A tryptophan sits on a helix of HypA, a bacterial hydrogenase maturation factor, amid hydrophobic side chains and glutamates. This patch is the target for a 113-residue nanobody. Every structure and binding effect described here is computed, not measured.

HypA: MAHEMSVAEAIAVTVLKSARGERAQKVETISLEIGELTFLNPEQVTFWLRELFKNSEASDAEISCKTVPAKVRCKVCDYEGPLEVKDDPLLHTTLPVFACPRCGRGGLEIVEGKDYVIRSIEILKDS

Starting nanobody: DVQLVESGGGLVQPGGSLRLSCAASESTLSKYAMAWYRQGPGEQRELVAVISTDGRTGYADSVKGRFTISRDNAKNMVYLLMSNLRPEDTAVYYCNRYSLDPWGQGTQVTVSS

The two are predicted to dock like this:
């Protein structure tokens, strides 16, 4: 899927440019957070990352990937909590439910789980 | 630095086929995942196809089923076979190690009646 491949590309470029800017000998660990509402497959992202890192400073990096659940806030009743999602068999996809689970009204604001984030990059430098 | 040279573009009618080639002068391409990108007029460059070091492939949804990325490690070449071409495939096509190398000149593909 092109979405995971493009995300892996963006992450790999960031990691390698950062490591090279620091003159790192190796990238030791890479910690990622993937929001639930990105609908990325973390296994696919990780596969393409490892491919991109071959024969680079990050070729042996430990990649950890944590899924961040969707979190919403209702502007009407101040509910704050999970976003309900449902499969849509007609579209073969998962759709968020935009009605507030407490008051039943719309107006949900997404506060977590919309993006992916590189949380940290740990490197080994030569003295 | 790796220098990548794209070739094989041209003018083709809708429904036609072209094979693009990617060569490197200073690097062994077989050690890396490789990708094809394209950039249409006034557009940002977009990822089209990828191939892993062991031959696993991935495609943008807009080209899946019509384009085939391949590699010939003995010749140090990467290819993009484009079939059933459409006017929206008109673009300059580039190969790269996932944007890690300087971009080459690319090769123009124009799909027009």
């Amino acid at each position: 899927m092109a979405h995971e491949m493009s995300v892996a590309e963006a992450i790999a470029v960031t990691v390698l440019k950062s490591a090279r800017g620091e003159r790192a000998q190796k990238v030791e660990t890479i910690s990622l957070e993937i929001g639930e509402l990105t609908f990325l497959n973390p296994e696919q992202v990780t596969f393409w990352l490892r491919e991109l890192f071959k024969n680079s400073e990050a070729s042996d990096a430990e990649i950890s990937c944590k899924t961040v659940p969707a979190k919403v806030r209702c502007k009407v009743c101040d509910y704050e909590g999970p976003l309900e999602v449902k499969d849509d068999p007609l579209l073969h996809t998962t759709l968020p439910v935009f009605a507030c689970p407490r008051c039943g009204r719309g107006g949900l604001e997404i506060v977590e789980g919309k993006d992916y984030v590189i949380r940290s990059i740990e490197i080994l430098k030569d003295s | 630095d790796v220098q990548l040279v794209e070739s094989g573009g041209g003018l083709v009618q809708p429904g036609g086929s072209l094979r693009l080639s990617c060569a490197a002068s200073e690097s062994t391409l077989s050690k890396y995942a490789m990708a094809w990108y394209r950039q249409g007029p006034g557009e940002q460059r977009e990822l089209v196809a990828v191939i892993s070091t062991d031959g696993r492939t991935g495609y943008a949804d807009s080209v899946k089923g019509r384009f085939t990325i391949s590699r010939d490690n003995a010749k140090n070449m990467v290819y993009l076979l484009m079939s059933n071409l459409r006017p929206e495939d008109t673009a300059v096509y580039y190969c790269n190690r996932y944007s890690l190398d300087p971009w080459g000149q690319g090769t123009q593909v124009t799909v027009s009646s």

Numbering runs sequentially along each chain, not by an antibody scheme. The tryptophan is HypA's W48, and the nanobody meets it with its CDR2 and CDR3 loops. Each mutant is built from and compared with the baseline, the best design so far.

## Mutant 1: CDR1 and CDR2

The nanobody receives Y32→F, R56→K, T57→W and G58→N. Y32 lies against HypA's N55 and R56 against its F47; T57 and G58 graze its W48, and G58 also its M5.

Predicted binding deteriorates sharply, and the baseline stays. No reliable pose emerges to show which mutation is responsible.

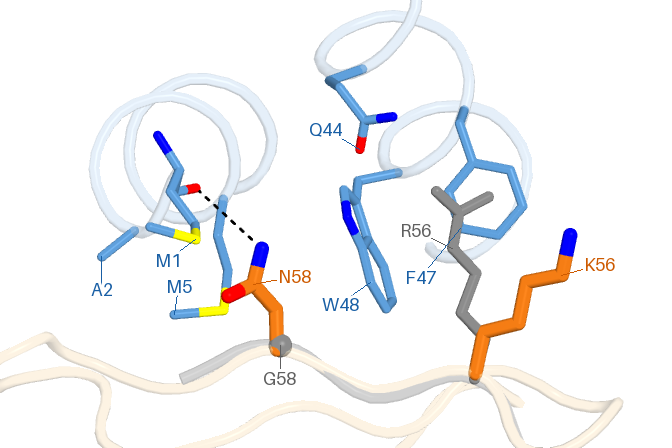
G58→N and R56→K near HypA's M5, F47 and W48, with old side chains gray, new ones orange and target residues blue. The close-ups each come from a single predicted structure, whose polar contacts are dashed; some don't hold up in repeat predictions, and the text doesn't count them.

## Mutant 2: All three loops

The mutations are T28→S, D54→S, G58→D and Y98→L. T28 and D54 have no steady partner, G58 grazes HypA's M5 and W48, and Y98 meets its E9, W48 and L52.

Introduce these and you get a predicted improvement in binding, so all four carry forward. D58 now rests on HypA's M5 and W48, L98 retains its L52, and nanobody L100 reaches its K17. Filling space at 58 or trimming bulk at 98 may help, but neither is tested alone.

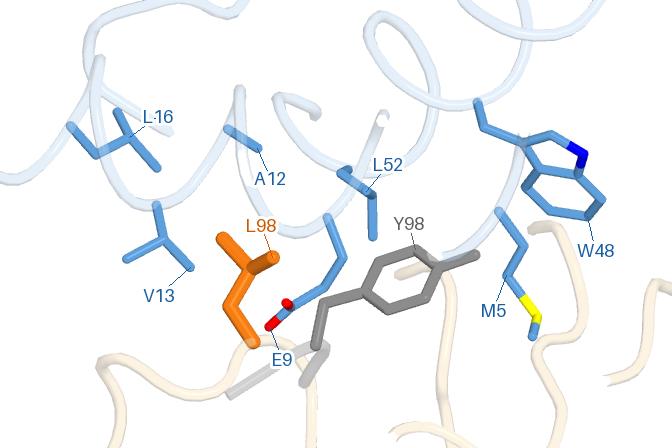
Y98→L among HypA's E9, W48 and L52.

## Mutant 3: An isomer at 98

L98→I moves the branch point of a side chain that touches HypA's L52.

The computed outcome is no real change in binding, and L98 stays. I98 contacts HypA's A12 and V13 instead, apparently an even trade of hydrophobic partners.

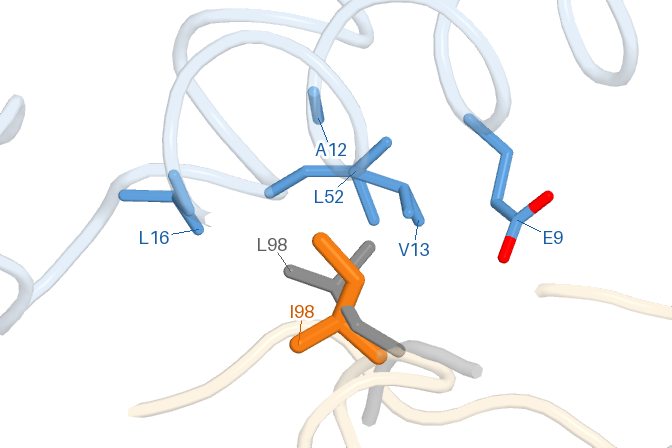
L98→I beside HypA's A12, V13 and L52.

## Mutant 4: Facing the tryptophan's helix

This mutant combines A33→S, S52→L, R56→A and T57→S. A33 touches HypA's E51, and S52 its F47, W48 and E51. R56 hydrogen-bonds to its Q44 and lies against F47 and W48, while T57 grazes W48.

With these included, the nanobody is expected to underperform the baseline. The new leucine meets HypA's W48, E51 and L52, but A56 loses contact and nanobody T53 loses its hydrogen bonds to E51. The loop may be both displaced and less well anchored.

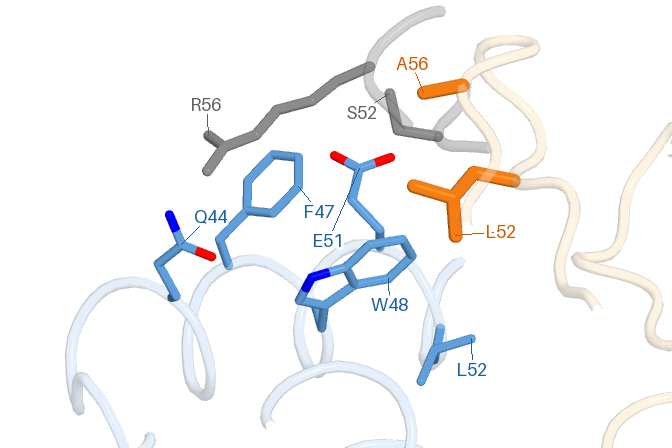
S52→L and R56→A near HypA's F47, W48 and E51.

## Mutant 5: Proline, amides and tyrosine

The mutations are Y32→P, R56→N, D58→N and L98→Y. On HypA, Y32 contacts N55; R56 contacts Q44, F47 and W48; D58 contacts M5 and W48; and L98 contacts L52.

The set appears to impair modelled binding severely. With no dependable pose, distortion of CDR1 by proline is only one possible cause.

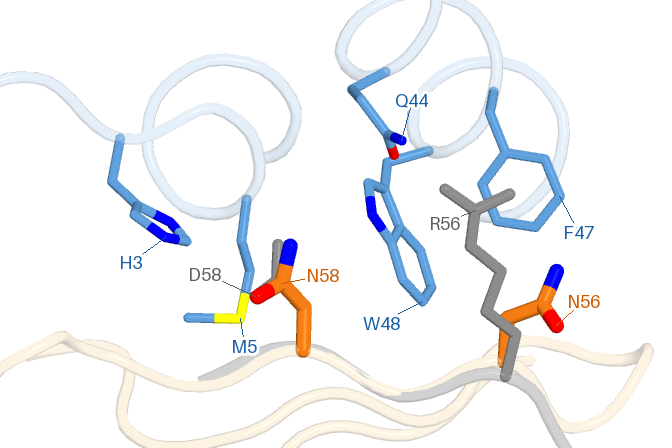
D58→N and R56→N, overlaid on the earlier design's pose, near HypA's M5, Q44, F47 and W48.

## Mutant 6: Methionine at 50

V50→M lengthens a side chain that touches HypA's M5 and W48.

Predicted binding improves, and M50 joins the baseline. It keeps both partners and adds HypA's E9 and L52, although nanobody R56 loses its hydrogen bond to Q44. This single mutation earns the credit, probably because flexible, hydrophobic methionine fills space that valine cannot reach.

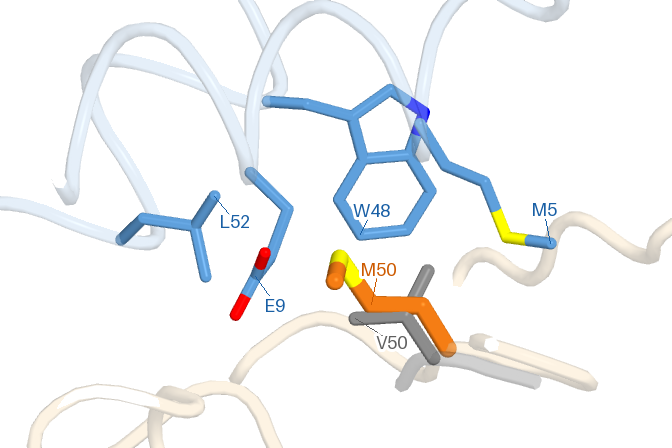
V50→M among HypA's M5, E9, W48 and L52.

## Mutant 7: Tryptophan at 58

D58→W replaces an aspartate that now hydrogen-bonds to HypA's H3, rests on its M5 and W48, and lies near its similarly charged E4.

Make this swap and you get a steep predicted decline in binding. W58 touches HypA's A2, M5 and W48, but the H3 bond goes, and nanobody Y32 and L47 lose packing on N55 and M5, respectively. The large ring may shift the whole nanobody.

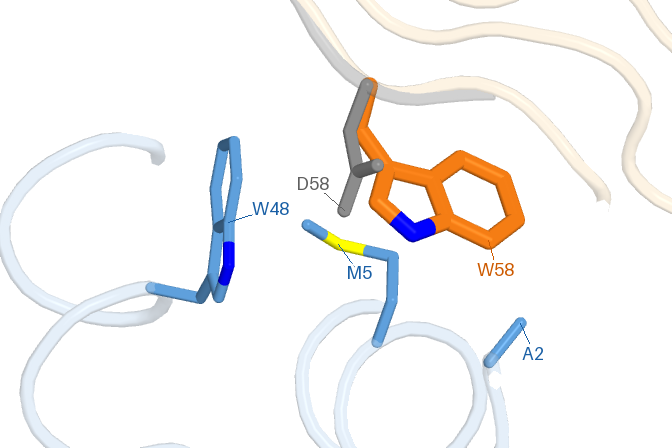
D58→W near HypA's A2, M5 and W48, with the old nanobody overlaid on the new pose.

## Mutant 8: Changing the charge

This mutant carries S52→D, R56→L, T57→G and L98→E. On HypA, S52 meets F47, W48 and E51; R56 meets F47; T57 grazes W48; and L98 now meets E9, V13 and L52.

The computed outcome is a large loss of binding, without a trustworthy pose. The new acids could be repelled by HypA's E51 and E9, though neither is isolated.

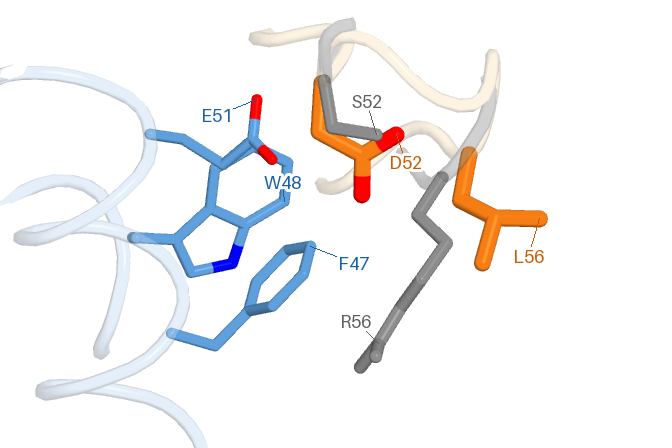
S52→D and R56→L, overlaid on the earlier design's pose, near HypA's F47, W48 and E51.

## Mutant 9: Three rings and a leucine

The mutations are K31→L, R56→Y, D58→Y and L98→H. K31 has a backbone hydrogen bond with HypA's N55. R56 touches its F47, D58 its H3, M5 and W48, and L98 its E9, V13 and L52.

As long as these are included, the nanobody is predicted to fall far below the baseline. L31 keeps the backbone bond and Y56 adds HypA's W48, but Y58 loses H3 and W48, and H98 loses V13. Bulk at 58 is a plausible contributor.

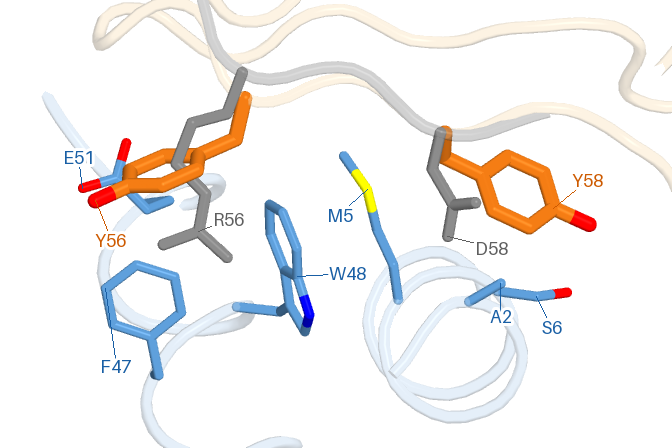
D58→Y and R56→Y near HypA's M5, F47 and W48, with the old nanobody overlaid on the new pose.

## Mutant 10: CDR2 and CDR3

Here the mutations are T53→S, D58→G, Y59→N and L100→Y. T53 hydrogen-bonds to HypA's E51 and K54, D58 and Y59 bond to its H3, and L100 lies against its L16 and K17.

Together they appear to impair computed binding greatly. S53 preserves its hydrogen bonds, but both links to HypA's H3 vanish and Y100 finds no steady partner. Losing hold at two separate places may explain the drop.

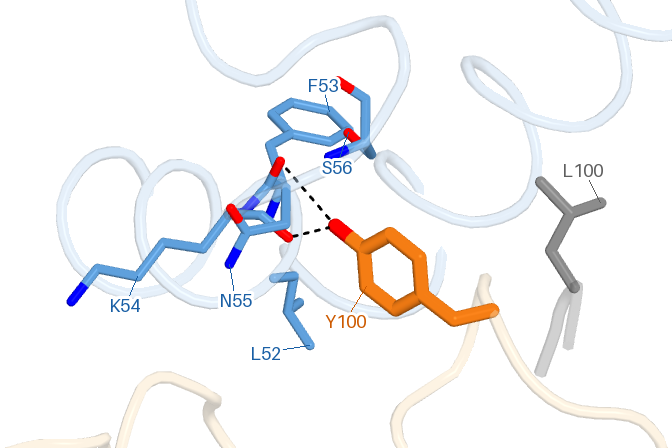
L100→Y with HypA's L52, K54 and N55, the old nanobody overlaid on the new pose.

## Mutant 11: Valine at 100

L100→V shortens the side chain against HypA's L16 and K17.

Predicted binding remains comparable, and L100 stays. V100 meets HypA's V13 and K17, suggesting that either aliphatic residue finds enough nonpolar surface here.

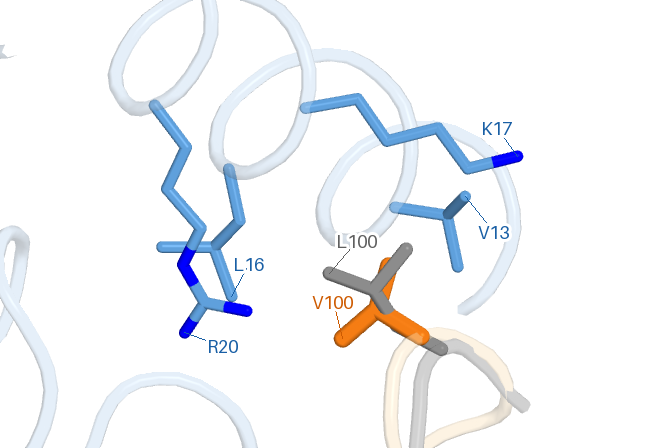
L100→V beside HypA's V13, L16 and K17.

## Mutant 12: Serine at 58

D58→S removes the carboxylate that bonds to HypA's H3 and sits near its E4.

Introduce it and you get no appreciable shift in predicted binding, so D58 stays. Serine still rests on HypA's M5 and W48. Relief from charge repulsion may offset the lost hydrogen bond.

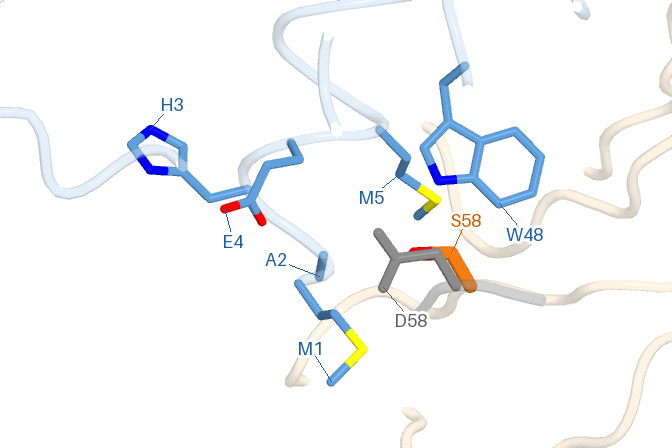
D58→S near HypA's H3, E4, M5 and W48.

## Mutant 13: Threonine at 98

L98→T puts a smaller, more polar residue where leucine touches HypA's E9, V13 and L52.

The modelled outcome is essentially unchanged binding, and L98 remains. T98 only brushes those partners, so tight packing here seems dispensable.

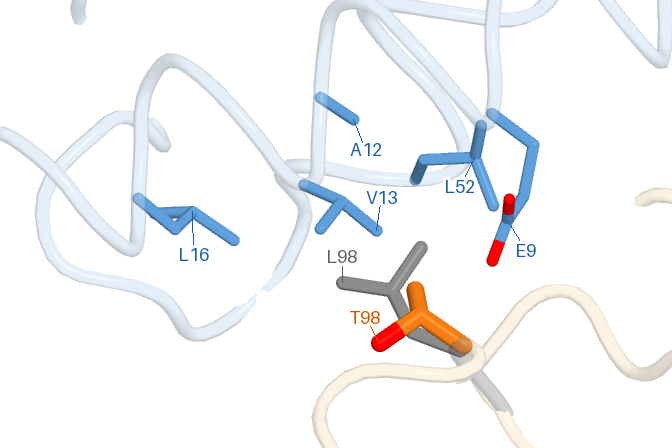
L98→T beside HypA's E9, V13 and L52.

## Mutant 14: Phenylalanine at 58

D58→F puts a nonpolar ring where aspartate contacts HypA's H3, M5 and W48.

With it included, the nanobody is expected to trail the baseline by a wide margin. F58 keeps only HypA's M5, while nanobody L47, M50 and S52 lose S6, E9 and F47, respectively. As with tryptophan, the ring probably pushes its neighbours out of place.

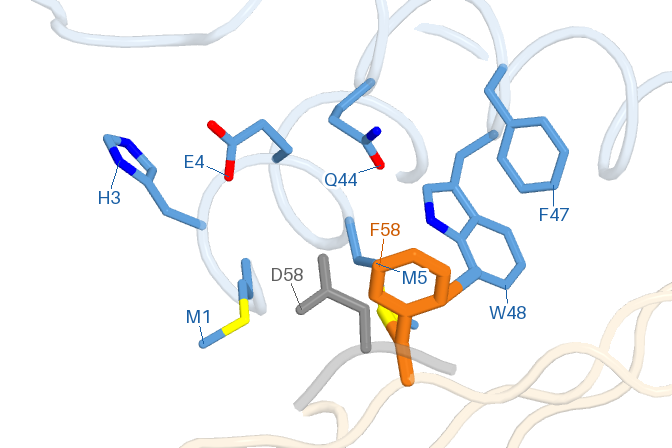
D58→F near HypA's H3, M5 and W48.

## Mutant 15: Moving tyrosines

The mutations are Y32→I, S52→Y, T57→S and Y59→I. On HypA, Y32 touches N55; S52 touches F47, W48 and E51; T57 grazes W48; and Y59 has a backbone bond with H3.

This combination appears to weaken predicted binding drastically. Tyrosine may crowd position 52, but there is no credible pose to check this against.

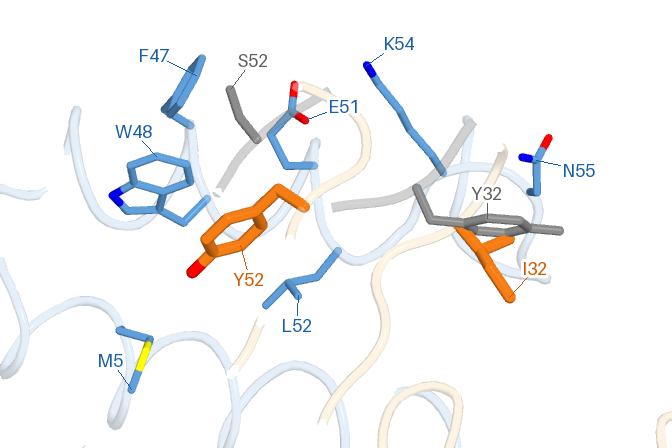
S52→Y and Y32→I near HypA's F47, W48, E51 and N55.

## Mutant 16: Prolines in CDR2

This mutant has I51→F, R56→P, D58→P and L100→R. On HypA, I51 grazes W48; R56 meets F47; D58 meets H3, M5 and W48; and L100 meets L16 and K17.

Computed binding deteriorates heavily, and the pose is uncertain. The prolines could reshape CDR2, and R100 could be repelled by HypA's K17.

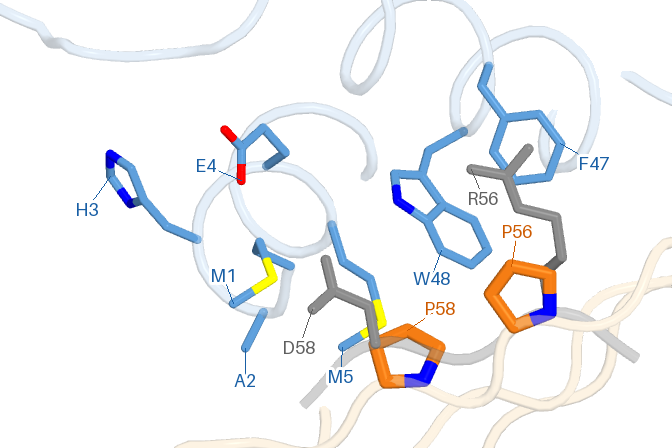
D58→P and R56→P near HypA's H3, M5, F47 and W48.

## Mutant 17: An acid and three hydrophobes

The mutations are K31→L, T53→D, R56→I and R97→M. K31 has a backbone bond with HypA's N55, T53 bonds to its E51 and K54, R56 touches its F47, and R97 grazes its L52.

Introduce them and you get a predicted decline in binding. L31, I56 and M97 keep the old contacts. D53 forms a salt bridge with HypA's K54 but brings negative charge beside E51, a cost that may outweigh the bridge, though the other mutations could contribute.

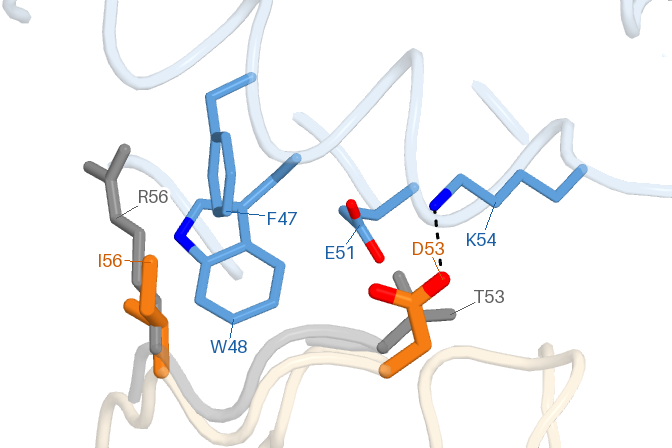
T53→D and R56→I near HypA's F47, E51 and K54.

## What HypA wants from a binder

The best design carries T28→S, V50→M, D54→S, G58→D and Y98→L. It is predicted to bind far better than the start, with a confidently modelled interface.

Final nanobody: DVQLVESGGGLVQPGGSLRLSCAASESSLSKYAMAWYRQGPGEQRELVAMISTSGRTDYADSVKGRFTISRDNAKNMVYLLMSNLRPEDTAVYYCNRLSLDPWGQGTQVTVSS

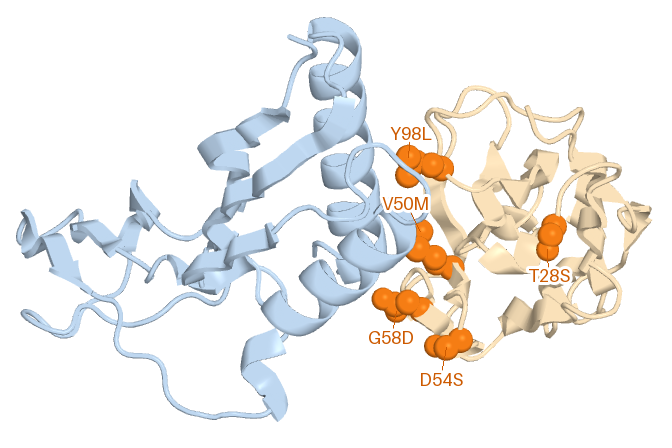
The final complex, with HypA pale blue, the nanobody pale orange and side chains that differ from the start as orange spheres.

The predictions favor a long, flexible hydrophobe at nanobody position 50, where methionine spans HypA's M5, E9, W48 and L52. At 58 they favor a small polar residue, aspartate or serine. CDR3 is more forgiving: leucine, isoleucine or threonine serves at 98, and leucine or valine at 100.

Around this core, the favored design keeps hydrogen bonds from Y37 and S99 to HypA's E9, from T53 to its E51 and K54, and backbone bonds linking K31 to its N55 and Y59 to its H3. Nanobody S52 and R56 cover HypA's F47.

The clearest thing to avoid is an aromatic ring at 58. Less certainly, because the evidence comes from combined mutations, the predictions disfavor bulk at 52, prolines in the contacting loops, and acids facing HypA's E9 or E51.